# Mutating an antibody Fv against a Larkinella punicea DUF3024 protein

Target, a DUF3024 domain-containing protein from Larkinella punicea (possibly a single domain of it): MPMDILTTVDIIEIMENYIEKVRPPENIRKQLDLSYRIEDQSVILTEIRPIWNNPSESAEYSYAKATFIKSKNVWKIFWLRANLKWYSYEPMPEVSTLKEFLEIIDEDDYHCFKG

Starting Fv: VH: QVQLQESGPGLVKPSETLSLTCTVSGGSLLSKGDSWGWIRQPPGKGLEWIGSIDDDEFAMYNPSLKSRVTISVDTSKNQFSLKMNSMTAADTAVYYCARNENGHGFPPAGGDEFAFHYWGQGTLVTVSS VL: QSALTQPPSVSGAPGQRVAISCTGSSANLFFHNPVHWYQQLPRTAPKLLIYGSSLRFSGVPDRFSGSQSGTSASLVITGLQPEDEADYFCQSYFRHELISVFGTGTKVTVL

Computed backbone of the complex, before any changes:
């Protein structure tokens, strides 16, 4: 189920401001850039980088996900394990706001999101 | 402490299939977050990763070998296995099994994803007529 | 798969410092991809020394250290000892491609 349009506008504002804050400098962006996408009830953080054995092409790789649970009014946090499967972020499986999720991603206390 | 032991034939004919088994002791094969790898080393040469299998039995393979390699587990014997089809003289090598301990579990160990913490002794496989 | 490039050999006298480089086939392969280092004594299995580019594995002396810049990694041995004479391999895991790659190997000779 997609989120409603007013909630989606708020999410986009938060995520656009966040990405502008954390993106690498322009001279690095050909080798690493950051982005996000919204899928149904989820916000997904992504890296954009050249494919390692075909560097004339780039791909977008997910590394963090927050899923909104309307009935509980919380965001569930997931991390992507090295096997490319999503797992609950056990130290803080849920947060109240999208900004709290982004703070956890920036801190990365357990090396789950950025390695 | 976990120990790994490779077993299998030391001699394989060209075009035939190699089957190797790694027996794990001192720990469970499907411990959460662990993965298990096969690495080979031709005599006098460098190391080549063949593939790995994780605690969910998801296998990952070196793209250059993927078409002829299968890695699998037998939890009843606490073993994981390598099958490699269409062997040639270029496949003559020492074959190692190895363990990545909790490298993709929680908490991750600060960037040791698919580092190989523990290795077997290795077994020489010669491909010859 | 392309190997990570290491010098074929380095040498030093006991007590000296040696450094081993590890460079990807394209200049930027180590960005967000930690490097692990292994020691292989003659006729033995490799042993993990350094993981996560700079973290020492259990039992590894503090004279072994690792570092990484965005295009290369380095293993440094200070206070070189005769028992450090071995082959050394780097390795990196490229998580988005699900690929592990070893370096070409470096022989360390203690003079």
């Amino acid at each position: 189920m997609p989120m409603d349009i007013l909630t989606t506008v708020d999410i986009i504002e938060i995520m656009e401001n966040y990405i502008e804050k954390v993106r690498p400098p322009e001279n690095i962006r050909k080798q690493l850039d950051l982005s996000y996408r919204i899928e149904d009830q989820s916000v997904i953080l992504t890296e954009i980088r050249p494919i390692w054995n075909n560097p004339s092409e780039s791909a977008e790789y997910s590394y963090a996900k927050a899923t909104f649970i309307k009935s509980k009014n919380v965001w569930k946090i997931f991390w992507l394990r090295a096997n490319l499967k999503w797992y609950s972020y056990e130290p803080m499986p849920e947060v109240s706001t999208l900004k709290e999720f982004l703070e956890i991603i920036d801190e990365d206390d357990y090396h789950c999101f950025k390695g | 402490q976990v120990q790994l032991q490779e077993s299998g034939p030391g001699l394989v004919k060209p075009s035939e299939t190699l089957s190797l088994t790694c027996t794990v002791s001192g720990g469970s094969l499907l411990s959460k977050g662990d993965s298990w790898g096969w690495i080979r080393q031709p005599p006098g040469k460098g190391l080549e990763w063949i593939g790995s299998i994780d605690d969910d039995e998801f296998a990952m393979y070196n793209p250059s070998l993927k078409s002829r390699v299968t890695i699998s587990v037998d939890t009843s014997k606490n073993q994981f296995s390598l099958k490699m089809n269409s062997m040639t003289a270029a496949d003559t090598a020492v074959y190692y099994c190895a363990r990545n301990e909790n490298g993709h579990g929680f908490p991750p160990a600060g960037g040791d994803e698919f580092a190989f913490h523990y290795w077997g002794q290795g077994t020489l496989v010669t491909v010859s007529s | 798969q392309s190997a990570l490039t290491q010098p074929p050999s380095v040498s030093g006298a006991p007590g000296q410092r040696v450094a081993i480089s590890c460079t990807g086939s394209s200049a930027n392969l180590f960005f967000h991809n930690p490097v692990h280092w292994y020691q292989q004594l003659p006729r033995t299995a490799p042993k993990l020394l350094i993981y996560g580019s700079s973290l020492r594995f259990s039992g590894v002396p503090d004279r072994f250290s690792g570092s990484q810049s965005g295009t290369s990694a380095s293993l440094v041995i200070t206070g070189l000892q005769p028992e450090d004479e071995a082959d050394y391999f780097c390795q990196s895991y490229f998580r988005h491609e699900l690929i592990s790659v070893f370096g070409t190997g470096t022989k360390v000779t203690v003079l």

Binder residues are marked HC (heavy chain) or LC (light chain) and numbered sequentially along each chain; unmarked residues belong to the target. All structures and binding effects are computed estimates, still awaiting experimental confirmation.

The site combined strands and loops. Initially, the HC lay over Trp79, Arg81, Ala82 and Tyr110, with aspartates pairing with Arg81 and Lys85. The LC covered Arg49, Trp52 and Tyr61 and reached Gln31 and Leu32.

## Round 1: HC F58Y / LC L29S

Predicted affinity following HC F58Y / LC L29S was maintained relative to the starting sequence. HC Tyr58 rested against Asn83, which the phenylalanine had only grazed, while the small LC Ser29 gave up most of leucine's contact with Trp52. The changes may have offset each other, and neither was kept.

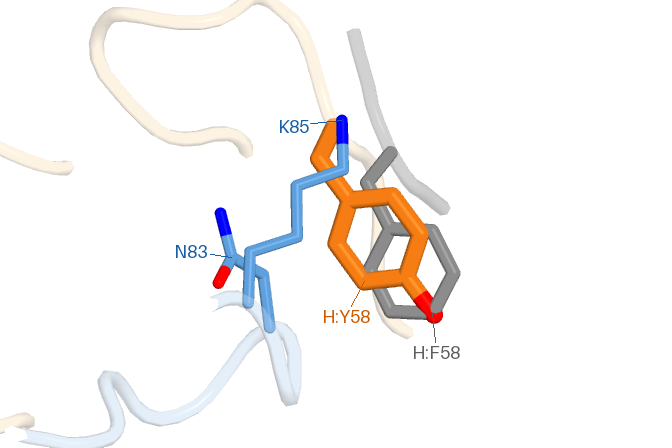
HC F58Y near Asn83 and Lys85, with the old side chain gray, the new one orange and target residues blue. These views use one predicted model apiece and draw its polar contacts as dashes; the discussion ignores those that don't recur across predictions.

## Round 2: LC N33K / R95K

The binder bearing LC N33K / R95K was predicted to outperform the parent sequence. LC Lys33 lay along Arg49, which asparagine had scarcely reached, despite their like charges. LC Lys95 kept arginine's hydrogen bond to the Leu80 backbone and added packing against Arg81, Ala82 and Leu84. The slimmer lysine may have fitted more closely, but the pose also shifted, and neither mutation was tested alone. Both entered the parent sequence.

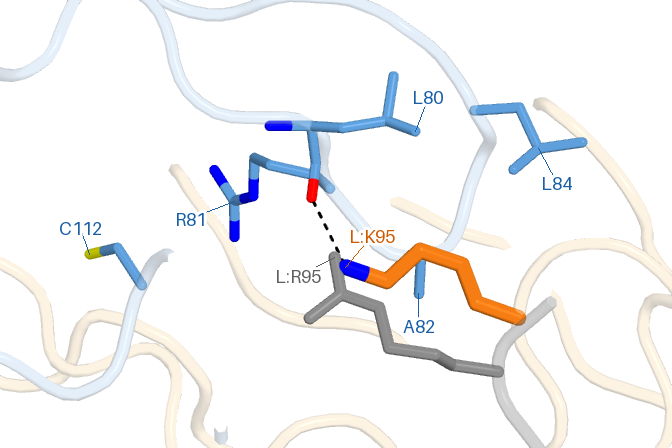
LC R95K with Leu80, Arg81, Ala82 and Leu84.

## Round 3: HC G33Y / LC A27Y

Once HC G33Y / LC A27Y was introduced, the modelled interaction persisted essentially unaltered. HC Tyr33 traded glycine's backbone hydrogen bond to Arg81 for packing on Trp79 and Arg81 and a hydrogen bond to Glu90. LC Tyr27 met Ile28 and Gln31, whereas alanine had touched Pro55. The added aromatic surface brought no net benefit, and the pair was dropped.

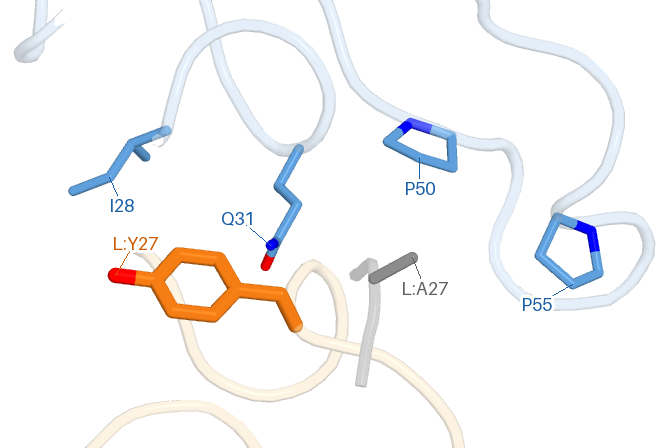
LC A27Y with Ile28, Gln31, Pro50 and Pro55.

## Round 4: HC F106Y

After HC F106Y, the computed affinity was about the same. The ring moved from Glu90 to Tyr110, and neighboring HC Pro107 lost contact with Pro91. The new hydroxyl found no hydrogen-bond partner, which may explain the lack of gain. The parent sequence was retained.

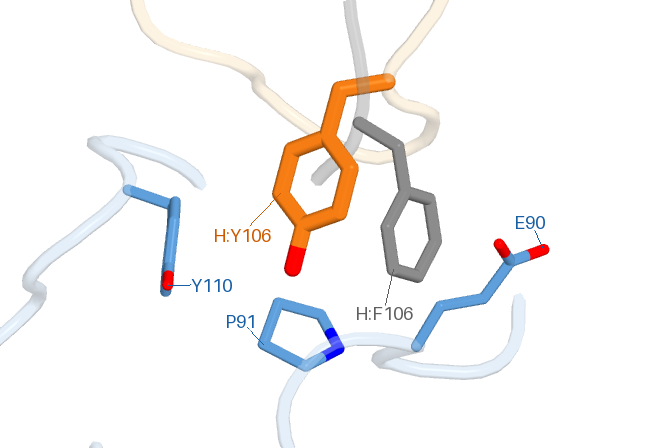
HC F106Y with Glu90, Pro91 and Tyr110.

## Round 5: HC G33Y / LC F31A

Predicted affinity following HC G33Y / LC F31A stayed level with the parent sequence. HC Tyr33 again reached Trp79, Arg81 and Glu90. LC Ala31 surrendered most of phenylalanine's hydrophobic packing against Ile28 and Leu32, so that contact appeared dispensable, at least in this combination. Neither mutation was carried forward.

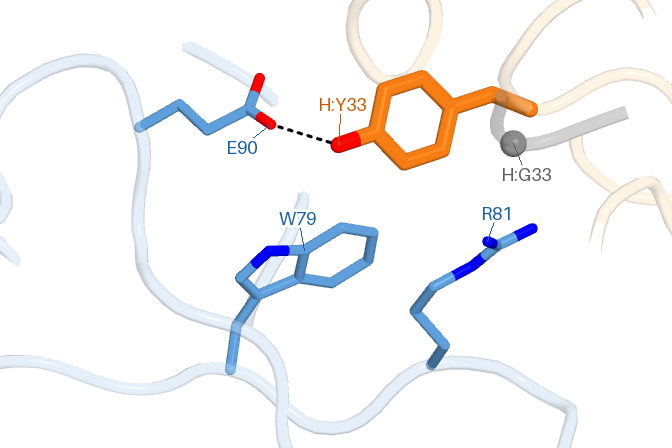
HC G33Y with Trp79, Arg81 and Glu90.

## Round 6: LC F94L

The binder bearing LC F94L outperformed the parent sequence in the prediction. Leucine packed against Trp52, as phenylalanine had, so the differences lay around it. LC Leu29 gained contact with Pro50, LC Phe30 with Trp52 and LC Tyr93 with Gly115, although hydrogen bonds to Asn83 and the Ala82 backbone were lost. A differently shaped hydrophobe may have let the LC loops settle better. This became the parent sequence.

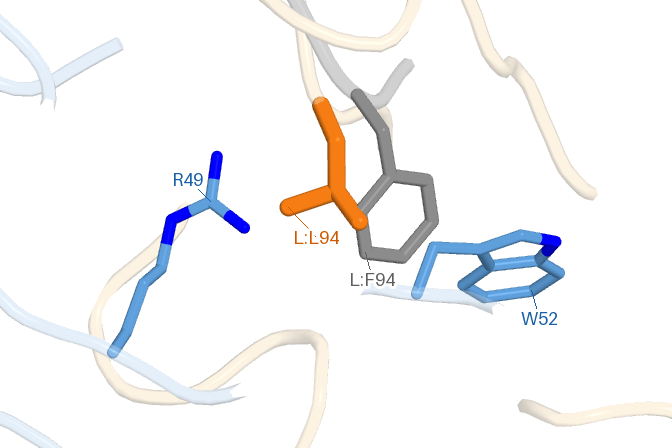
LC F94L with Arg49 and Trp52.

## Round 7: HC F58N / LC N28T

With HC F58N / LC N28T introduced, the modelled interaction was little changed. HC Asn58 lost the ring's contact with Asn83. LC Thr28 only brushed Gln31, Arg49 and Pro50, much as asparagine had brushed Gln31. Both positions seemed peripheral, and the parent sequence stood.

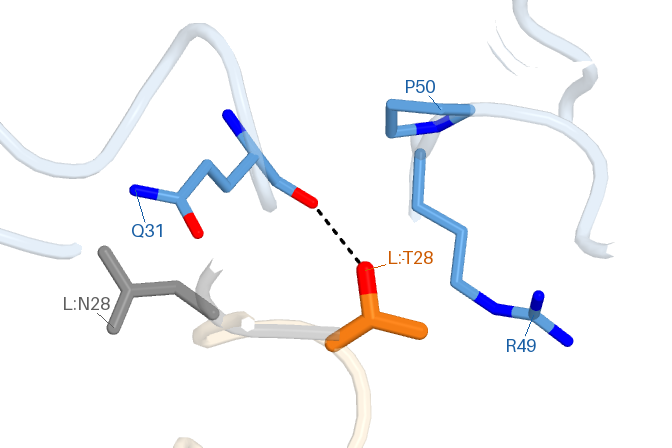
LC N28T near Gln31, Arg49 and Pro50, with the earlier binder superimposed on the new pose.

## Round 8: HC F106E / LC Y93I

After HC F106E / LC Y93I, the predicted affinity was much lower. Neither residue at HC 106 held a stable contact in this comparison, although glutamate brought negative charge to a position earlier seen beside Glu90. LC Ile93 lost tyrosine's packing on Gly115, and the LC contacts with Pro50 and Trp52 gained in round 6 disappeared. Either mutation could have been responsible, and both were discarded.

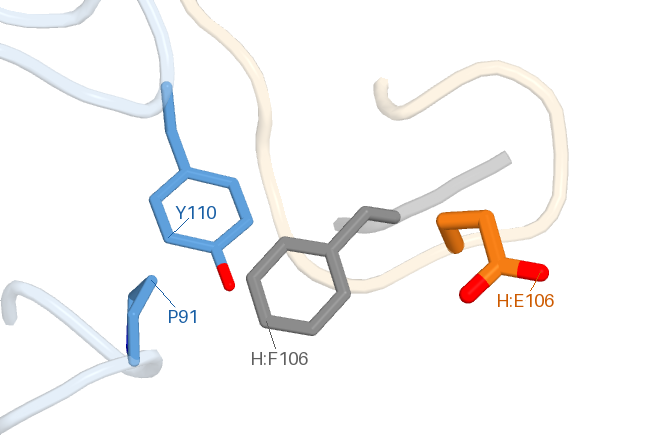
HC F106E with Pro91 and Tyr110.

## Round 9: LC H32Y / P34D

Computed affinity following LC H32Y / P34D decreased relative to the parent sequence. LC Tyr32 lost histidine's contact with Leu32. LC Asp34 hydrogen-bonded to His111 and the Gly115 backbone but gave up proline's packing on Lys114. The new bonds may not have repaid the lost packing and the loss of proline's rigidity. The pair was not kept.

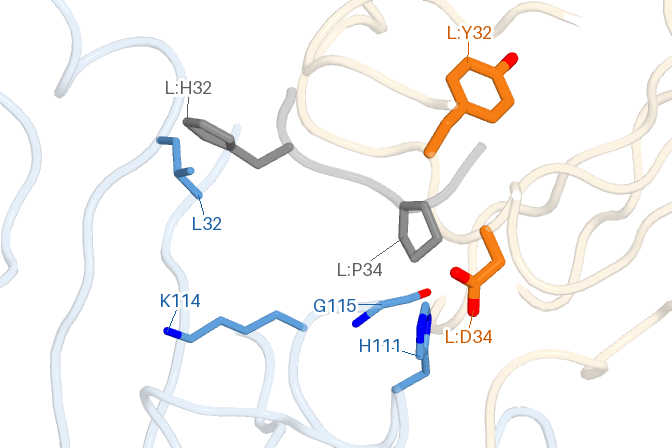
LC H32Y / P34D with Leu32, His111, Lys114 and Gly115.

## Round 10: LC K95F / E97W

The binder bearing LC K95F / E97W was predicted to fall far short of the parent sequence. It could not be placed reliably, so its contacts were unknown. In the parent sequence, LC Lys95 hydrogen-bonded to the Leu80 backbone, while LC Glu97 formed a salt bridge with Arg49 and hydrogen bonds to Tyr61 and the Trp52 backbone. Bulky aromatics were presumably poor substitutes in this polar network. Both were dropped.

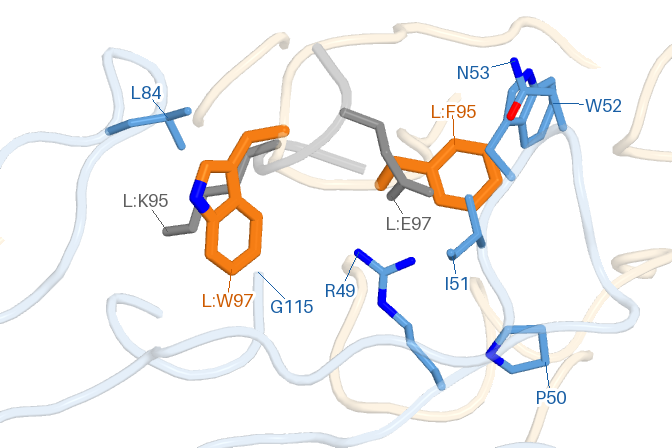
LC K95F / E97W superimposed on the earlier design's pose, with Arg49, Trp52, Leu84 and Gly115.

## Round 11: LC E97P / I99R

Once LC E97P / I99R was introduced, the modelled interaction weakened. LC Pro97 still touched Trp52 but could not reproduce glutamate's polar bonds, and LC Arg99 lost isoleucine's packing on the same indole. The pose shifted, with LC Leu29 and LC Phe30 also leaving Trp52. Thinner hydrophobic cover and the missing polar bonds were both plausible causes. The parent sequence was retained.

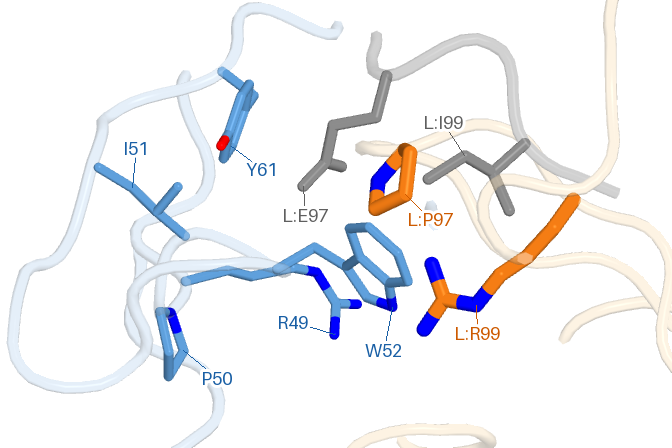
LC E97P / I99R with Arg49, Trp52 and Tyr61.

## Round 12: HC G33Y

After HC G33Y alone, the predicted affinity was lower. Tyrosine again replaced glycine's backbone bond with contacts to Trp79, Arg81 and Glu90, while HC Gly110 and HC Gly111 lost backbone bonds to Tyr110 and His111. Those bonds had also vanished in round 5 without a net penalty, so the contacts did not clearly explain the decline. The mutation was not kept.

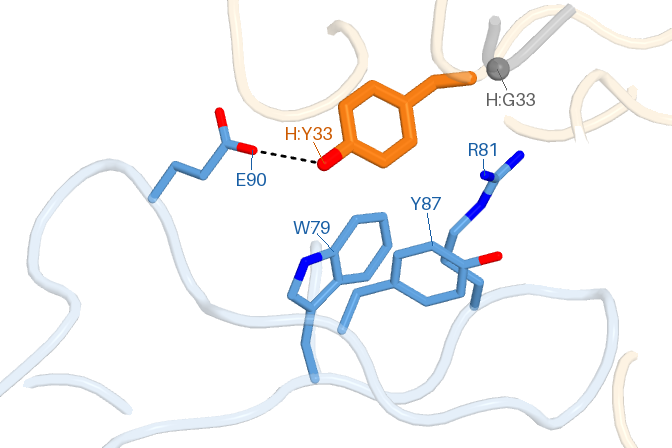
HC G33Y with Trp79, Arg81, Tyr87 and Glu90.

## Round 13: HC G33L

Predicted affinity following HC G33L was maintained. Leucine packed against Arg81 and Tyr87 in place of glycine's backbone bond. Elsewhere, Arg49 exchanged its salt bridge with LC Glu97 for bonds to the LC backbone. There seemed to be room for a side chain at HC 33 but little reward, and glycine stayed.

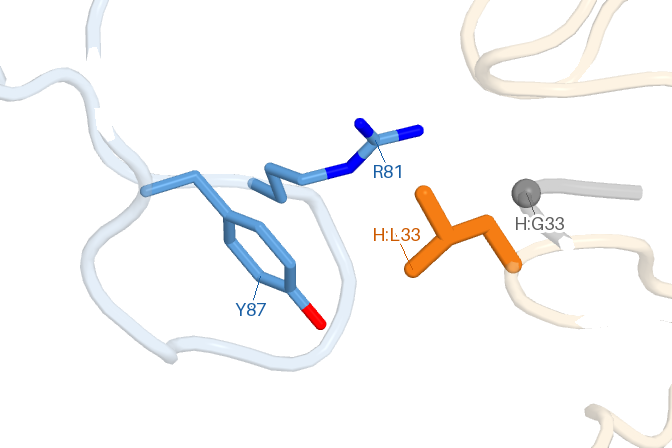
HC G33L with Arg81 and Tyr87.

## Round 14: HC P108G / LC Y93L

The binder bearing HC P108G / LC Y93L greatly underperformed the parent sequence in the prediction, and no dependable pose emerged. HC Pro108 had packed on Trp79 and Glu90, and LC Tyr93 on Gly115. Glycine would remove the proline ring and probably loosen CDR-H3. As in round 8, an aliphatic replacement for LC Tyr93 accompanied a large loss, though it was never isolated. Both mutations were discarded.

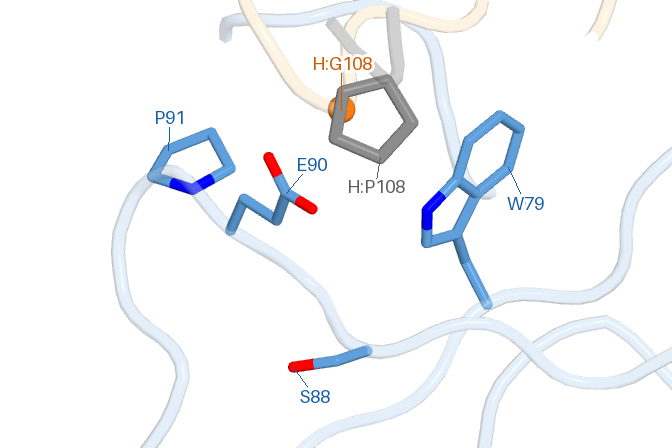
HC P108G with Trp79, Glu90 and Pro91.

## Round 15: LC H32N / L94W

Once LC H32N / L94W was introduced, the modelled interaction strengthened. LC Asn32 preserved histidine's contact with Leu32. LC Trp94 spanned Arg49, Trp52 and Tyr61, where leucine had packed only on Trp52. HC Asp112 gained a hydrogen bond to His111 and LC Lys95 a backbone bond to Gly115, while several HC backbone bonds were lost. The broad indole suited these aromatic and cationic neighbors, but its contribution could not be separated from the asparagine's. Both entered the parent sequence.

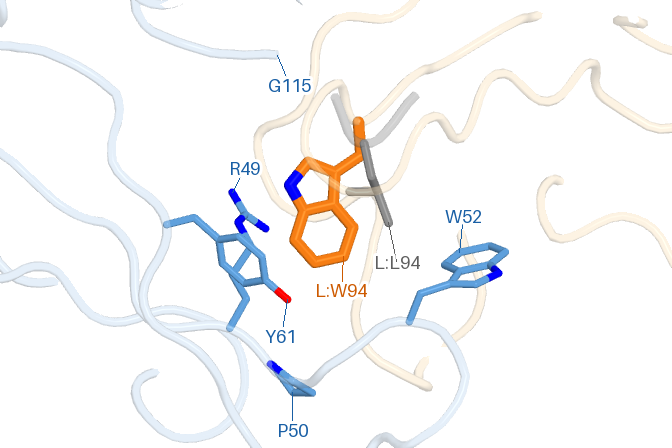
LC L94W with Arg49, Trp52 and Tyr61.

## Round 16: HC G33Y / LC H96Y

After HC G33Y / LC H96Y, the computed affinity was much lower. HC Tyr33 engaged Arg81 and Tyr87, where glycine now had no lasting contact. LC Tyr96 kept histidine's contacts with Tyr61, Leu80 and the Ser62 backbone and added packing on Ser62. However, LC Lys33 and LC Lys95 lost their bonds to Gly115, and HC Asp112 its bond to His111. The added bulk may have disturbed the fit at the target's C-terminus. Neither mutation was kept.

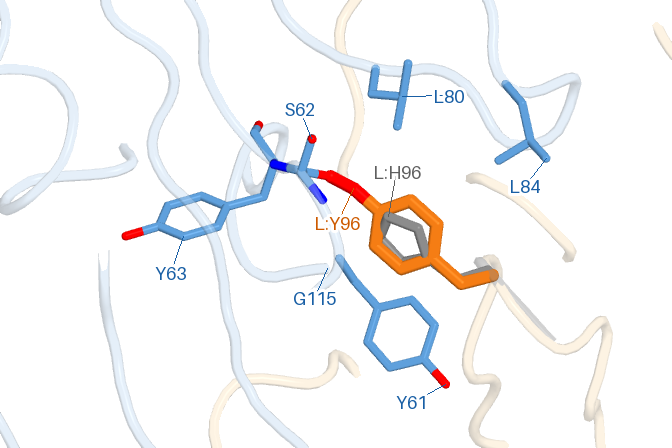
LC H96Y with Tyr61, Ser62, Leu80 and Gly115.

## The best design and what the target wants

The best design came from round 15 and carried LC H32N / N33K / F94W / R95K. It was predicted to bind far better than the starting Fv, with moderate confidence in its modelled interface.

Final Fv: VH: QVQLQESGPGLVKPSETLSLTCTVSGGSLLSKGDSWGWIRQPPGKGLEWIGSIDDDEFAMYNPSLKSRVTISVDTSKNQFSLKMNSMTAADTAVYYCARNENGHGFPPAGGDEFAFHYWGQGTLVTVSS VL: QSALTQPPSVSGAPGQRVAISCTGSSANLFFNKPVHWYQQLPRTAPKLLIYGSSLRFSGVPDRFSGSQSGTSASLVITGLQPEDEADYFCQSYWKHELISVFGTGTKVTVL

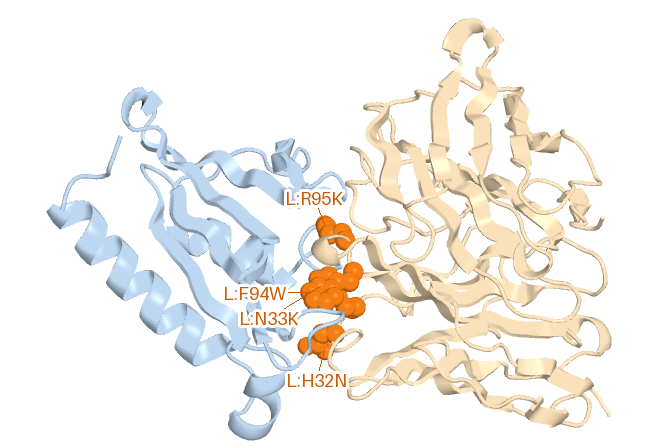
The final complex, with the target pale blue, the binder pale orange and side chains that differ from the start as orange spheres.

The predictions favored hydrophobic cover for Trp52 from LC Leu29, LC Ile99 and LC 94. At LC 94, leucine beat phenylalanine, and tryptophan, paired with the compact LC Asn32, did better still. They also favored lysines at LC 33 and LC 95. In the final model both reached Gly115, with the former pairing with Glu47 and the latter bonding to the Leu80 backbone.

Features worth preserving included LC His96 and LC Glu97 beside Tyr61, LC Tyr93 and LC Pro34 against Gly115, and HC Pro108. HC Asp54 and HC Asp55 supplied negative charge for Arg81, though they were never varied.

The predictions discouraged aromatics at LC 95 to 97, aliphatic replacements for LC Tyr93, arginine at LC 99 and glutamate at HC 106, although all of this evidence came from paired mutations. Extra bulk at HC 33 never helped: tyrosine there added contacts, yet on its own it lowered the predicted affinity.